Interviewer: The target is phosphohistidine phosphatase SixA from Actinomyces graevenitzii: MAKRLILVRHAKAEYGAIQDAERSLTKTGQRQALQLGLELAQRLDRLDLMIISPAKRAQQTAEPLIGSLLPRSYCQEDAIYSGGPQQWLDLIHLIDESVTSVMIVGHEPTVSALAYGLDGESALARQISFGVSTATAVILEVVGSWKELASGGAIVTDVVSRGASDMWI

The starting nanobody, numbered sequentially, is: EVQLQASGGGLVQPGGSLRLSCAASGITIDDSSMSWYRQAPGKQREVVATIYDSEFPAYQDSVEGRFTISRDMAKNTVYLQMNSLKPEDTAVYFCNAFEQGPVIKFYWGQGTQVTVSS

This is the structural model for those sequences.
């Protein structure tokens, strides 16, 4: 089975919380996360592991994703909030090779930066290289092992977004 | 031990109403996000409604305007009022509690069958 990596930007969050990590999803963001979970359930046949940022907005985004996708395991990792592409990649390198599908629920700019760094030059990777909207999942096929995953080691195969549809006036 | 007891399902005609209840023990519902999910035969489980802040619950598109999630803190109970029921609402309905934090906790109740028969 091919390995799959899904990188998710959290849904729309409120502005202005005293502590950034405590920013909650807006009403729009809650709808985005709920809809994203429903749509991903039609696209993904299996999810083995979900790694989630400690930020409140990421936890709230992950809730309907867990309920819809029923990952075999899930955990919180501080590096998803505080780190960039290399820190996320360092976590991926530690994933047991029996795991075939991993989702990370985190933040921009790291979602798009890591996706582009891993794929390099596909048309989909180029489309997202400047960023993705809230409630966007970037789906990558990983060519080799988690441990050896590096630049050029994956291909962006799909981009699923609920943020653009909720932004129309 | 966390337990979520869902009840109130049944057989109803299209256009009818049902009220589901989910009584919680071992957990305080005001510290948790509470949700209703449903699963039709041969389908994947899907979120129906979530209430984690009492000011703005969220609903999937197919039920918005027809279903209302609410909670009673004194009874530690979550409700789903289902109005204008359609055959496509036929499913087993499950309640769910989600606790955020360093250790993420996700609890499921036993389901209650809702059947909307034309």
């Amino acid at each position: 089975m091919a390995k799959r990596l899904i990188l998710v930007r959290h849904a729309k969050a409120e502005y202005g919380a005293i502590q950034d990590a405590e920013r909650s999803l807006t009403k729009t963001g809650q709808r985005q996360a709920l809809q994203l979970g429903l749509e991903l359930a039609q696209r993904l046949d299996r999810l083995d592991l979900m790694i989630i940022s400690p930020a409140k907005r990421a936890q709230q985004t992950a809730e309907p994703l867990i309920g819809s996708l029923l990952p075999r395991s899930y955990c919180q990792e501080d590096a998803i909030y505080s780190g960039g592409p290399q820190q996320w990649l360092d976590l991926i390198h530690l994933i047991d090779e029996s795991v075939t599908s991993v989702m990370i629920v985190g933040h921009e700019p790291t979602v798009s930066a890591l996706a582009y760094g891993l794929d390099g030059e596909s048309a989909l990777a180029r489309q997202i290289s400047f960023g993705v909207s809230t409630a966007t999942a970037v789906i990558l096929e990983v060519v080799g092992s988690w441990k050896e995953l590096a630049s050029g080691g994956a291909i962006v195969t799909d981009v699923v977004s609920r943020g653009a549809s909720d932004m129309w006036i | 031990e966390v337990q979520l007891q869902a009840s109130g399902g049944g057989l109803v005609q299209p256009g009818g109403s049902l009220r589901l209840s989910c009584a919680a023990s071992g957990i305080t519902i005001d510290d948790s996000s509470m949700s209703w999910y449903r699963q039709a035969p041969g389908k994947q489980r899907e979120v129906v409604a979530t209430i984690y802040d009492s000011e703005f619950p969220a609903y999937q598109d197919s039920v918005e305007g027809r279903f209302t999630i609410s909670r009673d803190m004194a009874k530690n109970t979550v409700y789903l009022q289902m109005n204008s029921l359609k055959p496509e609402d036929t499913a087993v309905y499950f309640c769910n509690a989600f606790e955020q934090g360093p250790v993420i906790k996700f609890y499921w109740g036993q389901g209650t069958q809702v059947t909307v028969s034309s």

Designer: All structures and binding effects here are computed by a model rather than measured.

Interviewer: In the binder's CDR3, Q100 rests against the target's Q59. Would Q100T bind any differently from the starting template?

Designer: Yes, it is predicted to bind much more strongly, and becomes the template. T100 touches target K56 and Q59, while the binder's backbone gains hydrogen bonds from G101 to Q59 and Q76, and from P102 to Q76. The shorter, branched side chain probably lets the loop settle closer.

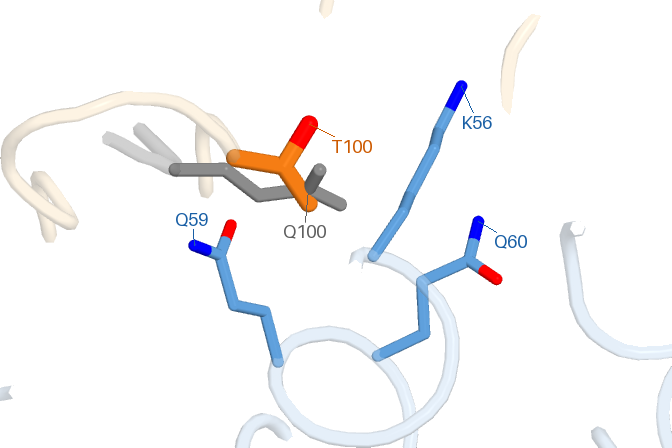
Q100T near target K56, Q59 and Q60, with the old side chain gray, the new one orange and the target blue. These views use one predicted model apiece and draw its polar contacts as dashes; the description keeps to bonds found in a majority of the models.

Interviewer: Suppose we introduce Y52F+F56E+T100L. In CDR2, Y52 touches target Q30 and F56 touches K27, while T100 meets K56 and Q59. What happens?

Designer: Predicted binding weakens sharply. F52 keeps its contact, E56 forms a salt bridge with target K27, and L100 also reaches Q60, but both backbone bonds to Q76 disappear. Leucine may displace the loop, though no single mutation can be blamed.

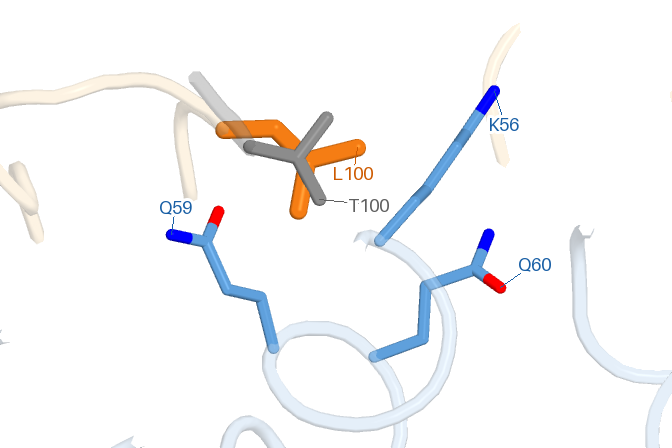
T100L beside target K56, Q59 and Q60.

Interviewer: CDR3's F106 lies against E63, I66 and G67 on a target helix. What's your estimate for F106H?

Designer: It weakens binding, by this estimate. H106 hydrogen-bonds to the target's E63 backbone and still touches I66, but loses G67. The new bond apparently doesn't make up for the lost packing.

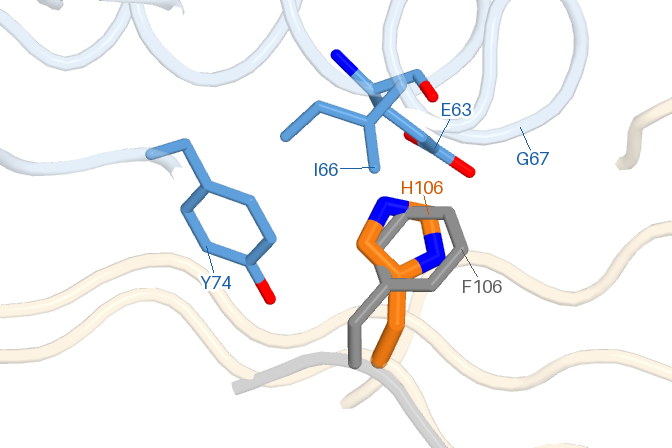
F106H with target E63, I66, G67 and Y74.

Interviewer: CDR2's Y59 only grazes target L34 and Q35. Is Y59L tolerated?

Designer: Yes, with predicted affinity essentially unchanged, so the template stays. L59 makes a backbone hydrogen bond to target R31; the tyrosine ring seems to contribute little.

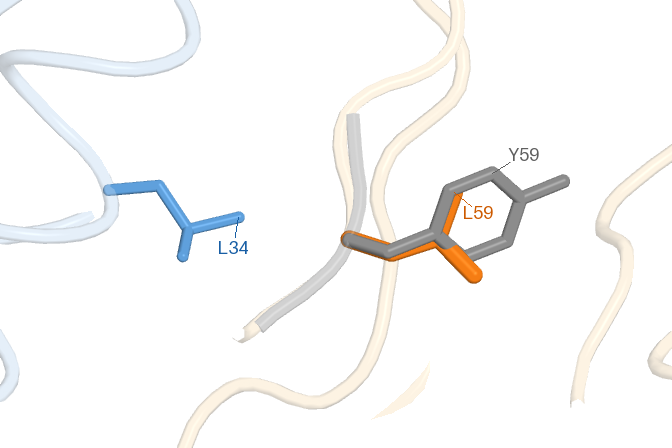
Y59L near target L34.

Interviewer: What's the outcome of I29V+P57A+A58V? CDR1's I29 and CDR2's P57 have no steady contacts, and A58 just brushes target R31 and L34.

Designer: A predicted improvement, and all three mutations enter the template. V29 and A57 make no steady contact, but V58 packs against target Q30, R31 and L34, and binder F56 gains Q30. That comes despite losing a hydrogen bond to target E63, a salt bridge to K56 and a contact with L38. Valine plausibly fills space against the helix, though its effect isn't isolated.

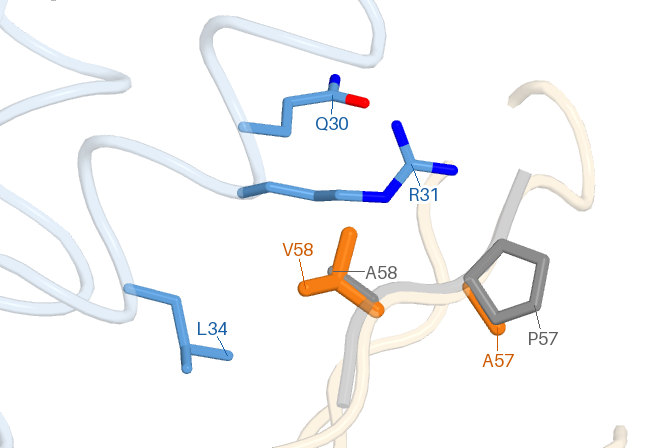
A58V and P57A with target Q30, R31 and L34.

Interviewer: Would S33Y+V58L+G101D change binding? CDR1's S33 hydrogen-bonds to target E63, V58 has that new packing, and G101's backbone bonds to Q59 and Q76.

Designer: Yes, predicted binding is far weaker, and the model finds no reliable way to dock the mutant. Three contacting residues grow at once, so crowding is plausible, but I can't say where.

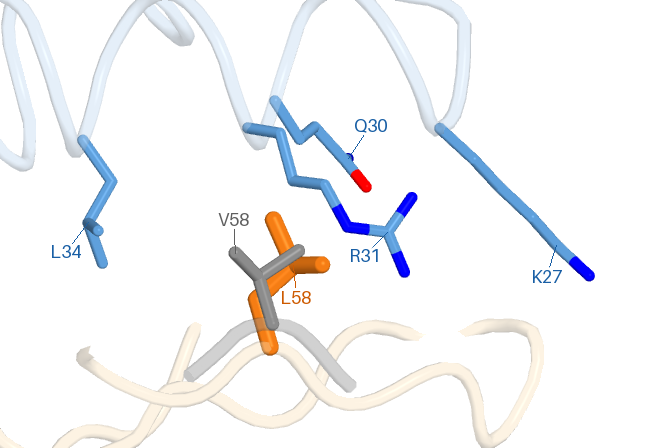
V58L with target K27, Q30, R31 and L34.

Interviewer: CDR3's F98 sits against target Q59 and E63. Suppose it becomes arginine, F98R?

Designer: Binding would probably weaken greatly, leaving no trustworthy binding arrangement. Although a nearby glutamate could offer a salt bridge, this spot seems to need the ring's flat, nonpolar surface.

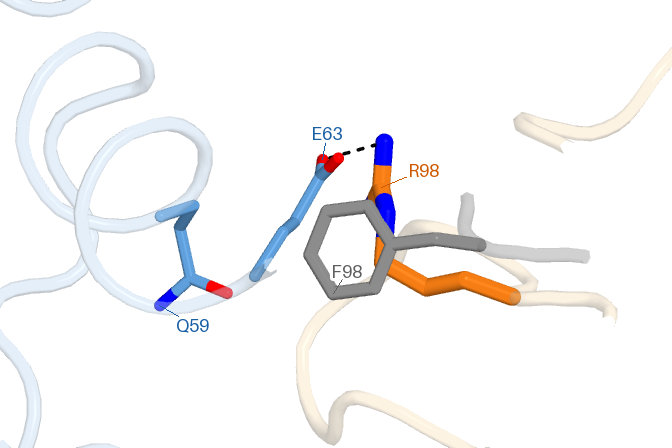
F98R beside target Q59 and E63.

Interviewer: F106 still covers target E63, I66 and G67. Does F106N strengthen, weaken or preserve binding?

Designer: It strengthens it, by this estimate, and joins the template. N106 only skims target I66 and Y74, but its surroundings shift. Binder F98 trades Q59 for I66, and in the framework, R45 reaches target L70 and Q44 bonds to L44's backbone. Binder I104 loses its I52 contact and a backbone bond to Q76. Perhaps a small residue permits a resettling that the rings of phenylalanine and histidine both prevent.

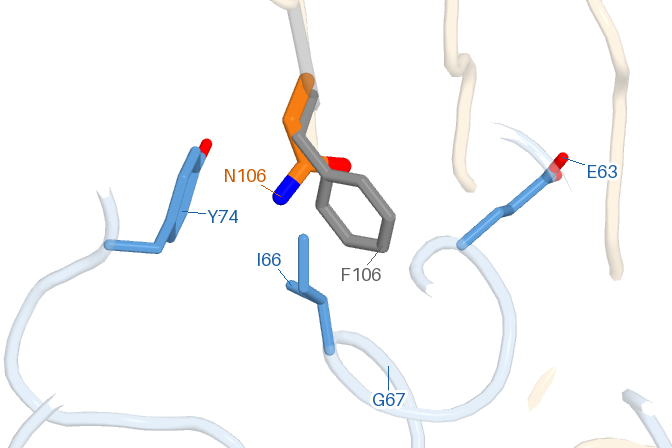
F106N with target E63, I66, G67 and Y74.

Interviewer: CDR1's D30 has no lasting contact with the target. Is D30S tolerated?

Designer: Yes, with about the same predicted affinity, and it isn't kept. Serine makes no steady contact either, so the charge probably matters little.

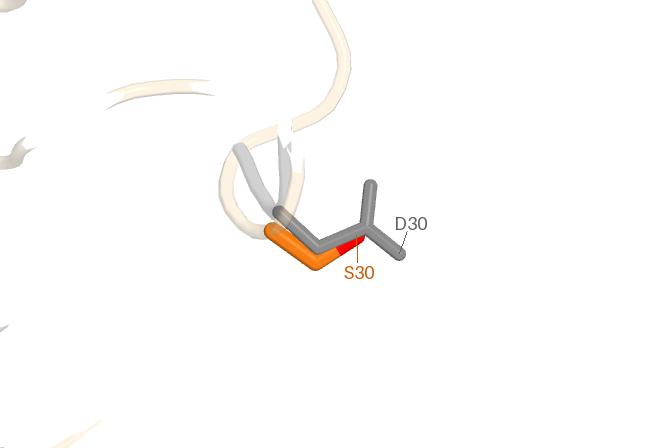
D30S, with no target residue close enough to draw.

Interviewer: What's the outcome of S33K+F56L+F98Y? S33 bonds to target E63, F56 touches K27 and Q30, and F98 meets E63 and I66.

Designer: A large predicted reduction, with no dependable docked structure. Lysine and tyrosine both add bulk near target E63 and may crowd it, but the three effects can't be separated.

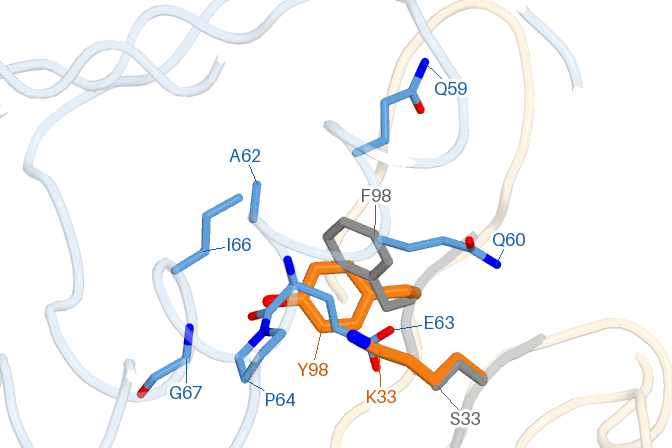
F98Y and S33K laid onto the template's pose, with target Q59, Q60, A62, E63, P64, I66 and G67.

Interviewer: Would G101D alone change binding? The glycine's backbone still bonds to target Q59 and Q76.

Designer: Yes, the model expects weaker binding. D101 hardly reaches Q59, and both bonds go, along with binder P102's bond to Q76 and R45's contact with L70. Glycine likely allows a backbone shape or close approach that aspartate cannot. This may explain part of the loss with S33Y+V58L+G101D.

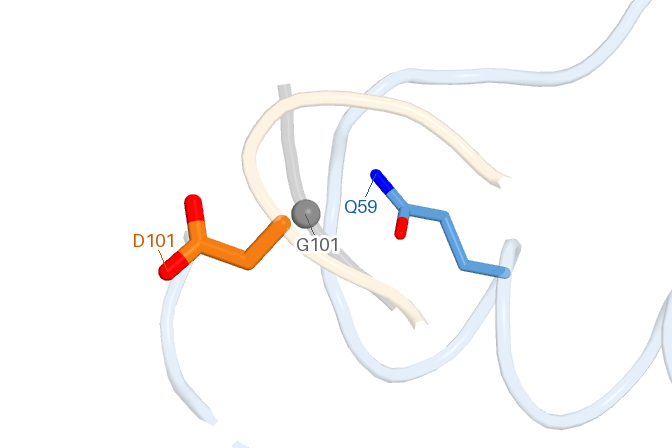
G101D near target Q59.

Interviewer: Suppose we make Y52Q, where the tyrosine leans on target Q30?

Designer: Probably little change in predicted binding, so the template stands. Q52 still touches Q30, binder S35 regains a hydrogen bond to target E63, and V58 swaps L34 for K27. An aromatic ring appears unnecessary here.

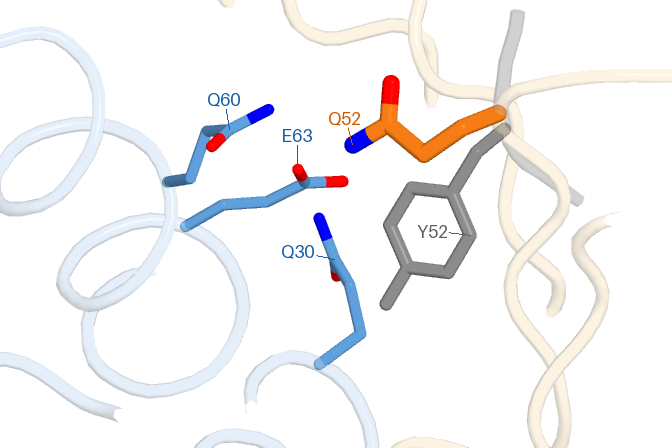
Y52Q with target Q30, Q60 and E63.

Interviewer: And your estimate for F56S, replacing the ring that lies against target K27 and Q30?

Designer: It preserves binding, by this estimate, and isn't adopted. S56 hydrogen-bonds to Q30, binder V58 picks up K27, and S35 bonds to E63. These contacts may offset the missing ring.

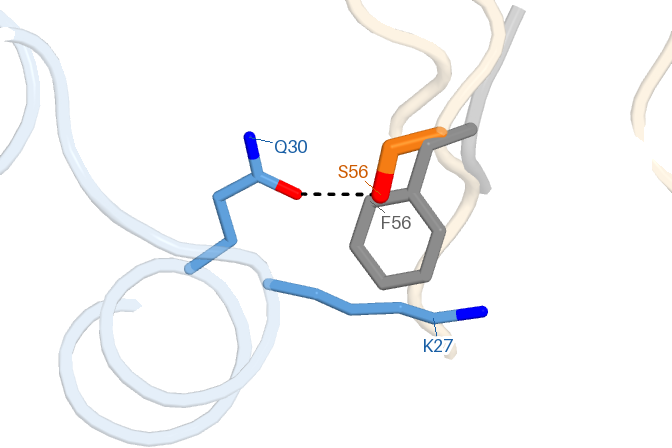
F56S beside target K27 and Q30.

Interviewer: CDR1's S32 makes no consistent target contact. Is S32A tolerated?

Designer: Yes, predicted affinity holds about level, and the template is unchanged. Alanine has no steady partner either, so the hydroxyl looks dispensable.

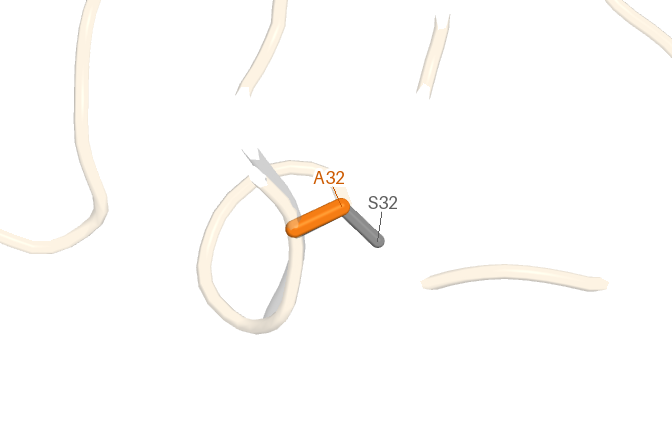
S32A, with no target residue near enough to show.

Interviewer: What's the outcome of F56V, again replacing the ring against target K27 and Q30?

Designer: No meaningful predicted shift, so phenylalanine stays. V56 keeps only K27. With serine also tolerated, this position seems undemanding.

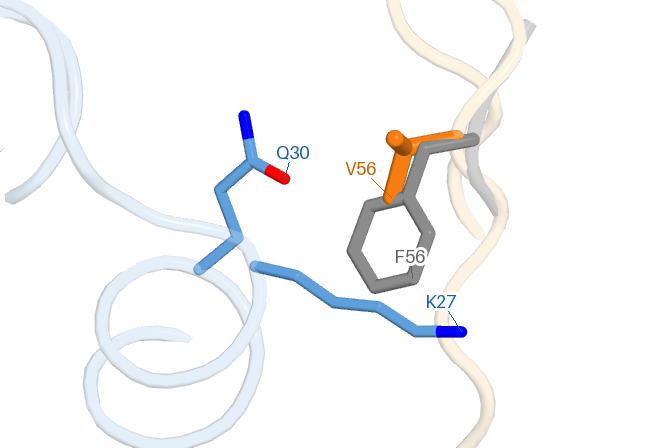
F56V beside target K27 and Q30.

Interviewer: Which design comes out best overall?

Designer: The template carrying I29V+P57A+A58V+Q100T+F106N, which has a confidently modelled interface and is predicted to bind far better than the start: EVQLQASGGGLVQPGGSLRLSCAASGITVDDSSMSWYRQAPGKQREVVATIYDSEFAVYQDSVEGRFTISRDMAKNTVYLQMNSLKPEDTAVYFCNAFETGPVIKNYWGQGTQVTVSS

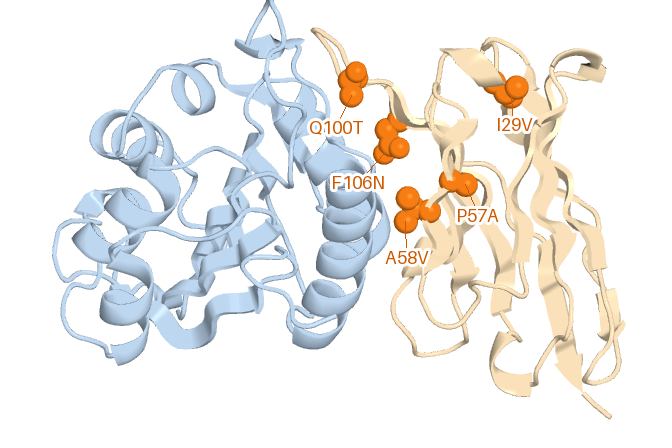
The final complex, target pale blue and binder pale orange, with side chains that differ from the start as orange spheres.

Interviewer: What does this target want from a binder?

Designer: The predictions favor a CDR3 whose backbone hydrogen-bonds to target Q59 and Q76, with compact threonine at 100 and glycine at 101, followed by P102. They also favor phenylalanine at 98 against target E63 and I66, and small asparagine rather than a ring at 106.

Elsewhere, the favored design has small, polar S33 bonding to target E63 and V58 against Q30, R31 and L34, though neither is tested alone. Its framework contributes too, with Y37 and W108 on target G67, V47 on L34 and L38, R45 on L70, and Q44 bonding to the target's backbone. Binder positions 30, 32, 52, 56 and 59 accept the single substitutions tried.

The predictions argue against arginine at 98, aspartate at 101 and histidine at 106, and less certainly against leucine at 100 or bulk at 33.